A binder to this site on a Mycobacterium sulfate transporter faces a problem of mixed chemistry. Leucine and proline lie close to histidines and acidic side chains, so a partner must cover nonpolar surface without stranding polar groups away from water.

Target sequence: MSATIARPASNLTPRYRTTAIDCGAAHIRAHCRHLAIVVTIEGTIDAGNIDRVTDYIRQCSLVKNAVVLDLSGVTSFDPSAISMLYVLDDSCRAAGVEWALVPSLHVLDVLGSTGHETVFPLTHSAREALHNFADMISRRRELLLPLIKKTA

Starting minibinder, 68 residues: SEEEDERELERILRRLRRAHRRARSEEAKRQVRRRAFLAFAYFERRRGGRAPARLRRLFQALQSQARA

A model of the two together, with the target as the first chain:
């Protein structure tokens, strides 16, 4: 007897609207925006949860849109977790998409103390990151328009 | 919260002030000042306004040690 009755209503697109999971002491949310996926992490990223957190953000980076990694709510960030940022950077580069990192004060401090403060594309907020992505798109169009409309 | 960010910035600035005193080269001292500037600027950017006077004075004292 087939017992297939119904699929969960939210199962179709939970990753592209708002999803939330816990990875130990980290709470992770992903929210699909027009220009990007915003992945927000709060709490602690350490050796105990780094593998699960990294896997989650890598899956988010498989979307063809840009990625905002918002760590502004991270209060504890082990230096070994910098590997997560390299994984995301590599994934975005391979996919040809942009990404931005929003640090907390603590994450910014860890990056500075380990010599990584200029390695990643830092921004001050998810809103600023999204604005910058929109500006990049607009600048590319402006550069192309003079070449296309040579009789204007 | 605002209070948590203020406590975190104060902790960072005091630690960087100690690191500046212990630094053995001008390059290391400059790196410490740059880190302090980035943390302070980041704090004010997110707040949308000036840091409390006590934190601004702590930051300014750290920056002025480089000119002494």
């Amino acid at each position: 007897m087939s017992a297939t009755i119904a699929r969960p209503a939210s199962n179709l697109t939970p990753r592209y609207r708002t999803t939330a999971i816990d990875c130990g002491a980290a709470h992770i949310r992903a929210h699909c925006r027009h220009l990007a996926i915003v992945v927000t992490i709060e709490g602690t990223i350490d050796a105990g949860n780094i593998d699960r957190v990294t896997d989650y953000i890598r899956q988010c980076s498989l979307v063809k849109n840009a990625v905002v990694l918002d760590l502004s709510g991270v209060t504890s960030f082990d230096p070994s977790a910098i590997s997560m940022l390299y994984v995301l950077d590599d994934s975005c580069r391979a996919a040809g998409v942009e990404w931005a990192l929003v640090p907390s004060l603590h994450v910014l401090d860890v990056l500075g103390s380990t010599g990584h403060e200029t390695v990643f594309p830092l921004t001050h907020s998810a809103r600023e990151a999204l604005h910058n992505f929109a500006d990049m798109i607009s600048r590319r169009r402006e550069l192309l328009l003079p070449l296309i409309k040579k009789t204007a | 919260s605002e209070e948590e960010d203020e406590r975190e910035l104060e902790r960072i600035l005091r630690r960087l002030r100690r690191a500046h005193r212990r630094a053995r080269s001008e390059e290391a001292k400059r790196q410490v000042r740059r880190r302090a500037f980035l943390a302070f600027a980041y704090f004010e950017r997110r707040r949308g306004g000036r840091a409390p006077a006590r934190l601004r004075r702590l930051f300014q004292a750290l920056q002025s040690q480089a000119r002494a």

All structures here are predicted, and all effects on binding are computed from them rather than measured.

At the start, the binder's first helix rests E8 and I12 against target L105 and pairs R15 with target D109. Its second helix offers Y42 to target P103, L108 and H124, while R34, R35 and R45 form salt bridges with target E117, D109 and E128, respectively. Every swap is made in the working design, the best binder so far, and is carried forward only if the prediction improves.

## Design 1: positions 8 and 45

The binder bearing E8->W/R45->Y is predicted to stick to the target worse than the starting design. Beforehand, E8 touches target L105, and R45 meets target H124 and E128. The variant cannot be placed reliably, so its contacts are unknown. Tyrosine cannot keep the salt bridge and tryptophan may crowd its neighbours, but neither effect is isolated.

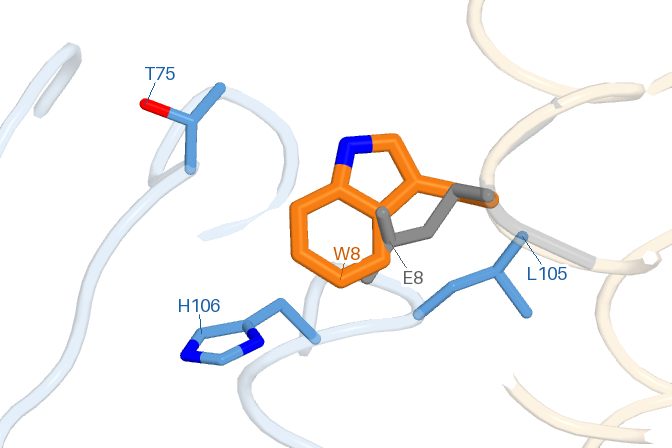
E8->W laid onto the earlier pose, with the old side chain gray, the new one orange and target T75, L105 and H106 blue. Here and below, any dashes link polar atoms that lie close in one sampled model; the text goes by what most predictions agree on, which may be fewer bonds.

## Design 2: positions 42 and 43

As a result of Y42->R/F43->E, predicted affinity is lost. Y42 lies against target P103, L108 and H124 and hydrogen-bonds to the P103 backbone, while F43 covers target L105. No dependable complex emerges with the replacements, probably because two charges are poor substitutes for rings on this largely nonpolar patch.

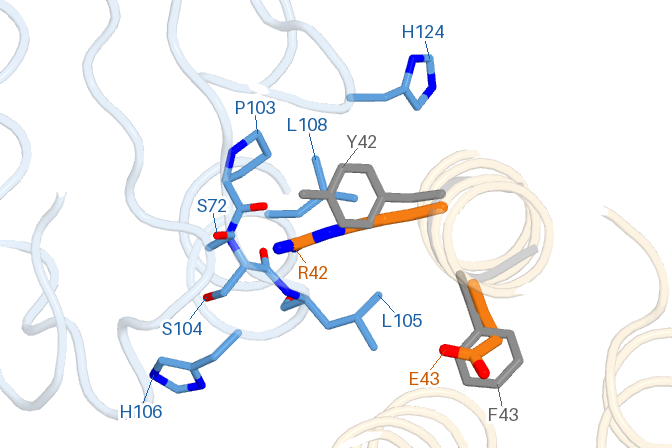
Y42->R/F43->E laid onto the earlier pose, near target P103, L105, L108 and H124.

## Design 3: positions 12 and 38

The binder with I12->L/L38->M is expected to underperform the working design. I12 contacts target L105 and D109, whereas L38 only grazes target L108. Both swaps preserve nonpolar character, yet the binding mode becomes uncertain. The contacts do not explain why.

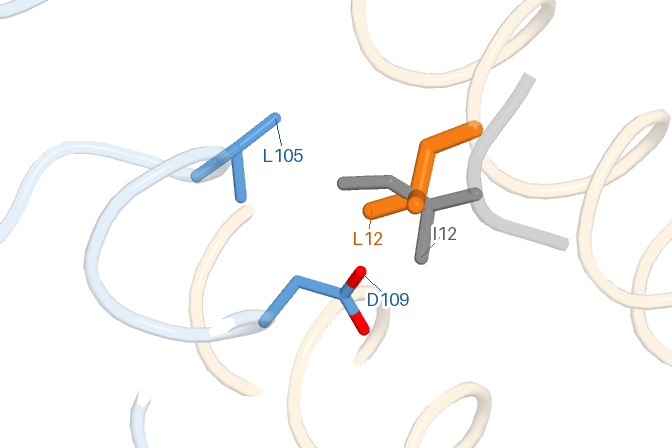
I12->L beside target L105 and D109.

## Design 4: positions 8 and 35

Assessed by computation, the E8->R/R35->K variant binds less strongly than the working design. E8 originally touches target L105, and R35 bridges to target D109 while lying along G112 and S113. The new arrangement is unresolved. Lysine keeps the charge but lacks arginine's broad guanidinium group; that difference or the charge reversal at position 8 could be responsible.

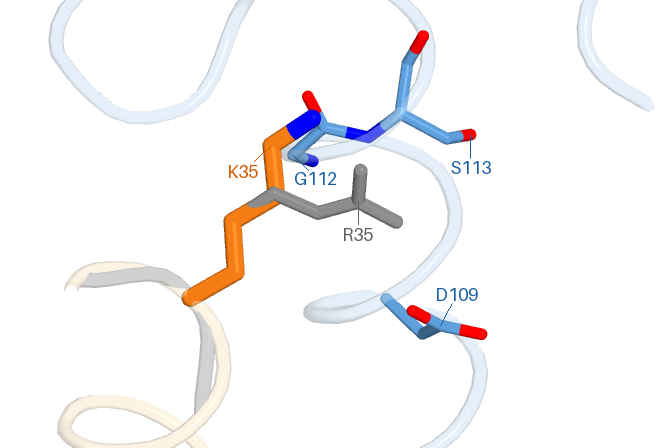
R35->K laid onto the earlier pose, with target D109, G112 and S113.

## Design 5: position 4

The E4->R variant, built from the working design, is predicted to be the stronger binder. E4, early in the first helix, has no lasting target contact, but R4 reaches target T75. Binder R11 also gains a salt bridge to target D109. The benefit may come from these contacts or from removing a negative charge in a binder facing acidic residues. This becomes the working design.

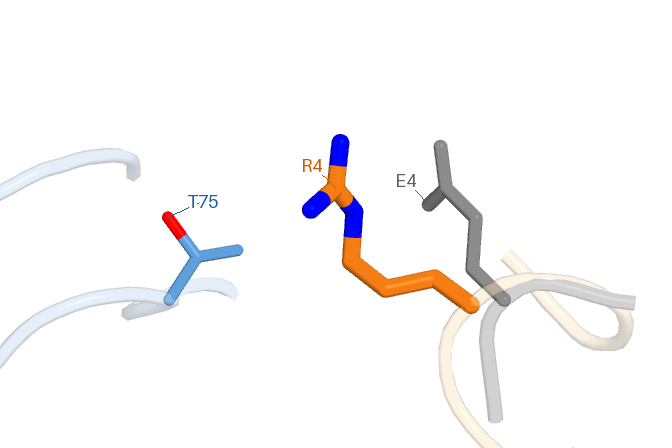
E4->R beside target T75.

## Design 6: positions 8 and 34

The binder bearing E8->D/R34->L is modelled as sticking far worse than the working design. There, E8 touches target L105 and hydrogen-bonds to H106, and R34 pairs with target E117. The variant has no trustworthy placement. Aspartate may be too short for the hydrogen bond, and leucine cannot form the ion pair, so either could contribute.

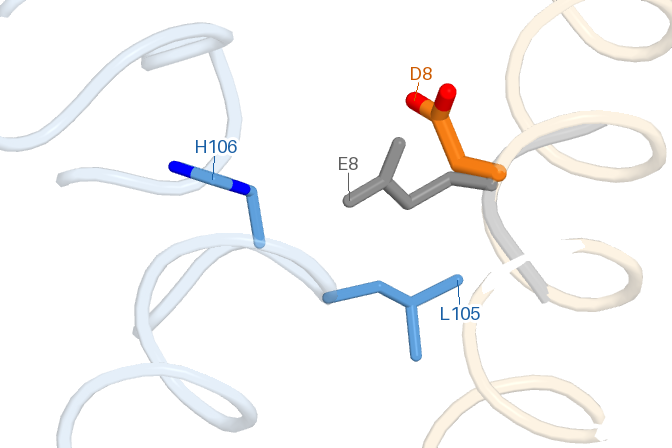
E8->D laid onto the earlier pose, with target L105 and H106.

## Design 7: positions 35 and 39

With R35->L/A39->I, much of the computed affinity is lost. R35 supplies a salt bridge to target D109 and a hydrogen bond to S113, neither possible for a leucine side chain. A39 just brushes target L105 and L108, where a branched isoleucine might not fit. Without a reliable model of the variant complex, both explanations remain tentative.

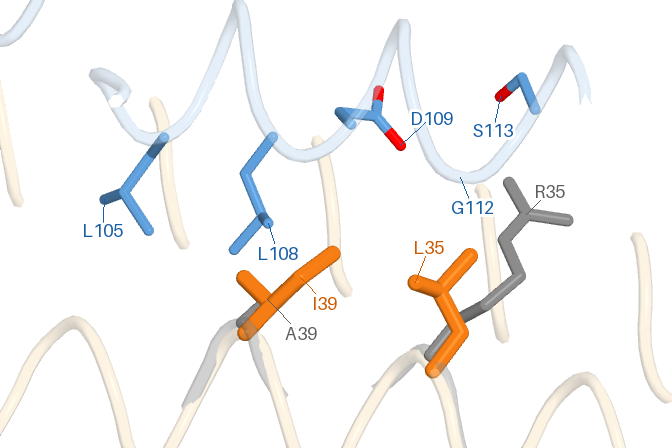
R35->L/A39->I laid onto the earlier pose, with target L105, L108, D109 and S113.

## Design 8: position 42

The binder with Y42->R falls far short of the working design in predicted binding. The tyrosine ring sits among target P103, L105, L108 and H124; with arginine, no convincing bound arrangement is found. This swap alone is therefore damaging, presumably because the patch offers a flexible cation little compensation for shedding water.

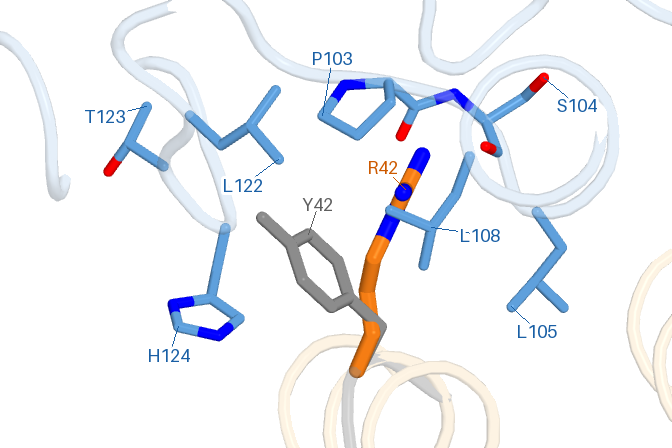
Y42->R laid onto the earlier pose, among target P103, L105, L108 and H124.

## Design 9: positions 4 and 34

When its binding is modelled, the R4->A/R34->Y variant holds the target less strongly than the working design. It gives up the arginines that touch target T75 and pair with target E117, and its own contacts are uncertain. The two losses cannot be weighed separately.

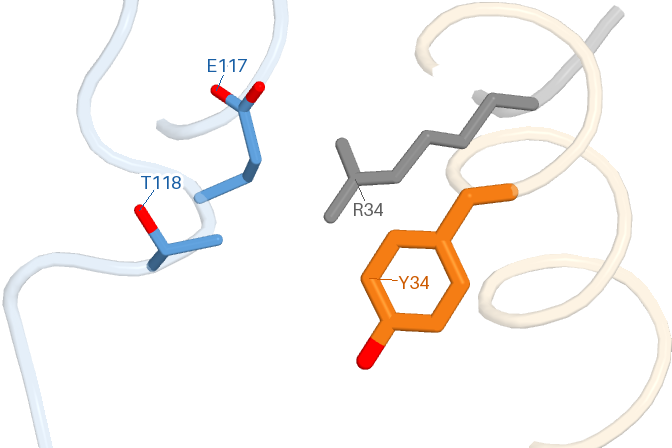
R34->Y near target E117 and T118.

## Design 10: position 42

Built from the working design, the Y42->F variant is predicted to be by far the stronger binder. F42 retains contact with target P103, L108 and H124. Tyrosine's initial hydrogen bond is already absent from the working design, so removing the hydroxyl may avoid burying an unpaired polar group. The contacts alone do not explain the gain: binder E8 even loses its hydrogen bond to target H106, and R11 its bridge to target D109. F42 is carried forward with R4.

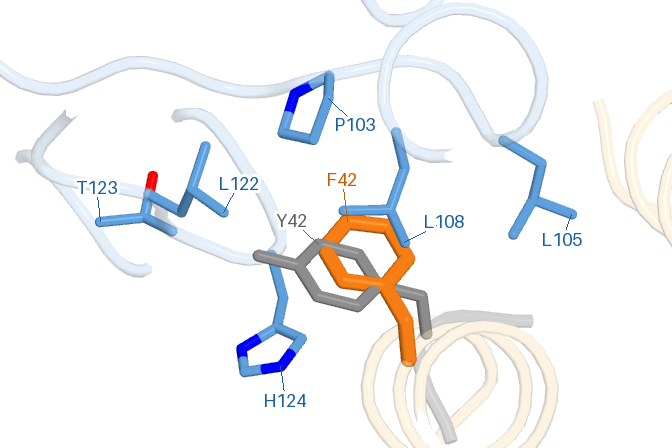
Y42->F among target P103, L105, L108 and H124.

## Design 11: position 35

The binder bearing R35->N is expected to stick far worse than the working design. Arginine's contacts with target D109, G112 and S113 give way to a hydrogen bond from asparagine to the target E117 backbone, and the binder shifts. Binder F42, R45 and R46 lose contacts with target L108, H124 and P103, respectively. Although E8 and R11 regain their polar links, E8 now approaches the like-charged target D109. The long arginine appears to hold the interface in register.

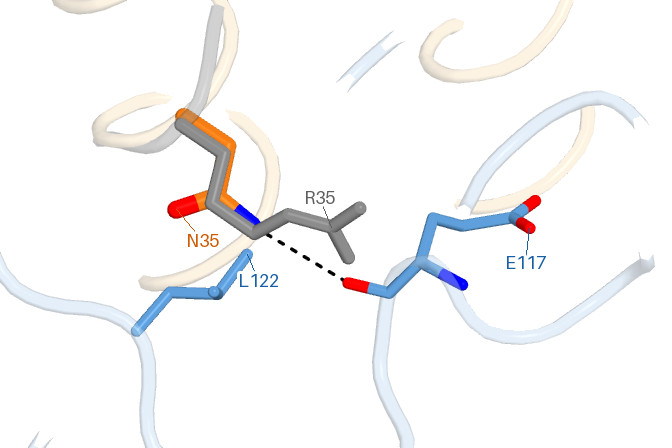
R35->N with the old binder laid onto the new pose, near target E117 and L122.

## Design 12: position 12

As a result of I12->Y, modelled affinity falls. Tyrosine keeps isoleucine's contacts with target L105 and D109 and adds a hydrogen bond to D109, while binder L38 reaches target E117. However, binder D5 and F43 both leave target L105. The larger ring may disturb more packing than its hydrogen bond repays.

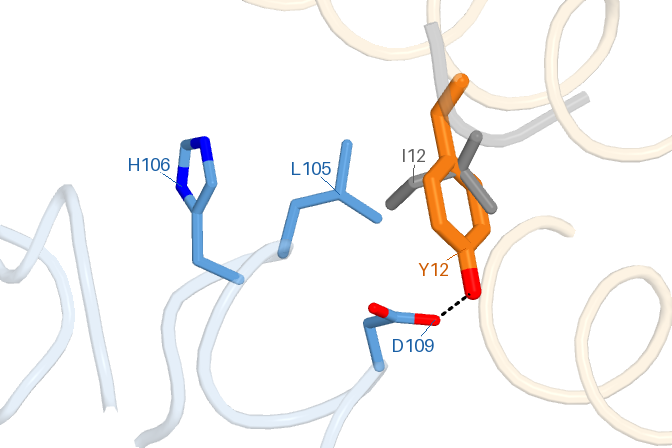
I12->Y beside target L105, H106 and D109.

## Design 13: position 45

The binder with R45->Q is predicted to underperform the working design. Glutamine still rests on target H124, but the salt bridge to target E128 disappears, as does the one between binder R35 and target D109. Positive charge here thus seems to contribute something that packing alone cannot.

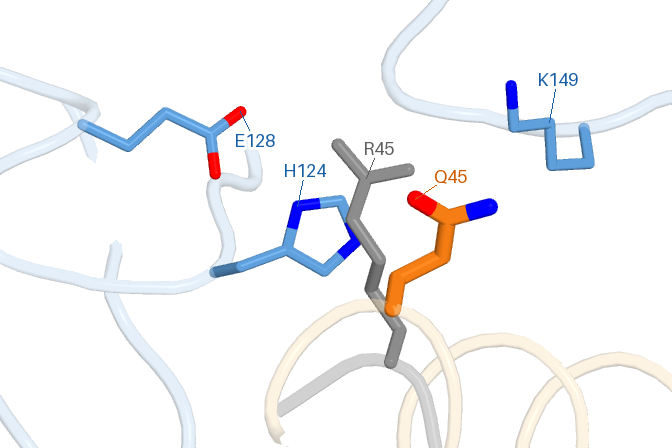
R45->Q with target H124, E128 and K149.

## Design 14: position 34

Binding computed for the R34->S variant is weaker than for the working design. R34 pairs with target E117, whereas the short serine makes no sustained contact. Loss of this bridge is the likely cause, consistent with the earlier paired swaps that put leucine or tyrosine here.

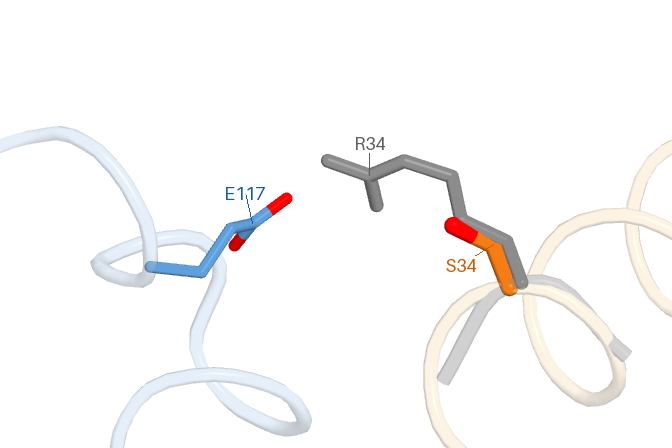
R34->S near target E117.

## Design 15: positions 4 and 12

The R4->K/I12->L variant, made from the working design, is the stronger binder in prediction. R4 by now only skims target S72, G73 and T75, and K4 has no stable partner. L12 keeps isoleucine's contacts with target L105 and D109. Binder E8 gains hydrogen bonds to the backbone of target L105 and H106, binder L9 replaces D5 against L105, and R15 loses its bridge to target D109.

The first helix may be seated better, but neither swap can claim the credit, and I12->L also appears in the less favorable third design. Both swaps are kept.

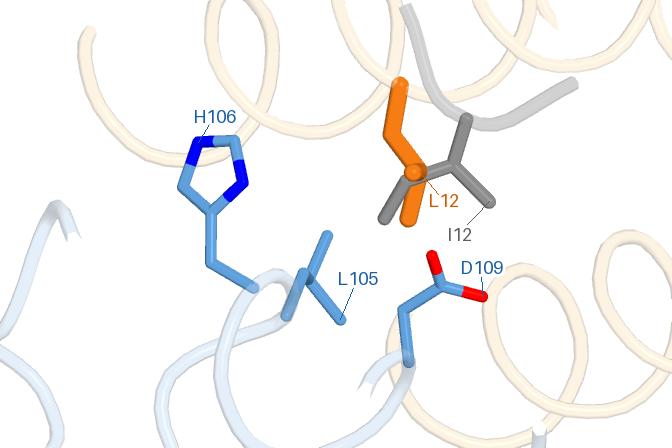
I12->L beside target L105, H106 and D109.

## Design 16: position 37

The binder bearing F37->R is predicted to stick better than the working design. Neither residue at this second-helix position makes steady contact with the target, so contacts do not explain the result. Arginine may suit solvent better, or attract the target's acids from a distance. The swap is kept.

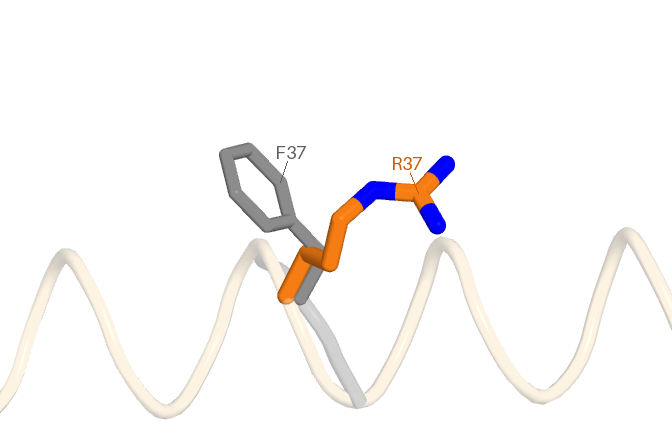
F37->R, with no target residue close enough to be drawn.

## What the target wants

The best design overall carries E4->K/I12->L/F37->R/Y42->F. It is predicted to bind far better than the start, and its interface is modelled with confidence.

Final sequence: SEEKDERELERLLRRLRRAHRRARSEEAKRQVRRRARLAFAFFERRRGGRAPARLRRLFQALQSQARA

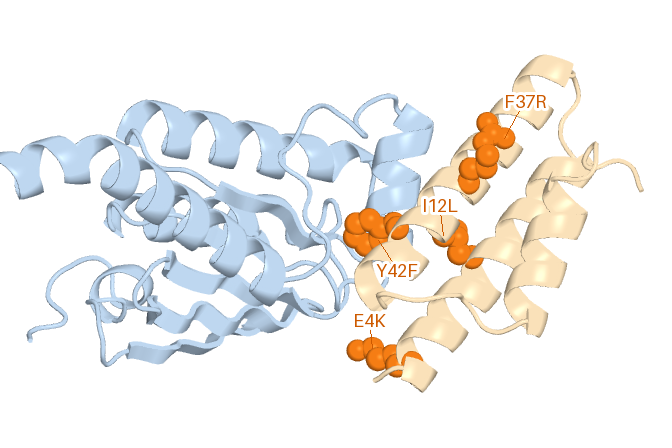
The final complex, with the target pale blue, the binder pale orange and side chains that differ from the start as orange spheres.

The predictions favor a nonpolar centre bordered by long cations. Binder position 42 does best with phenylalanine, lying against target P103, L105, L108, T123 and H124. Leucines at binder positions 9 and 12 cover target L105, L38 meets target L108, and E8 and R46 hydrogen-bond to the target backbone.

Arginine is favored at position 35, opposite target D109. It is also preferred at 34 and 45, although their earlier salt bridges are not evident in the final model. The predictions argue against charge in place of the ring at 42, a bulky tyrosine at 12, and neutral replacements for these three arginines, even when a swap offers a new hydrogen bond.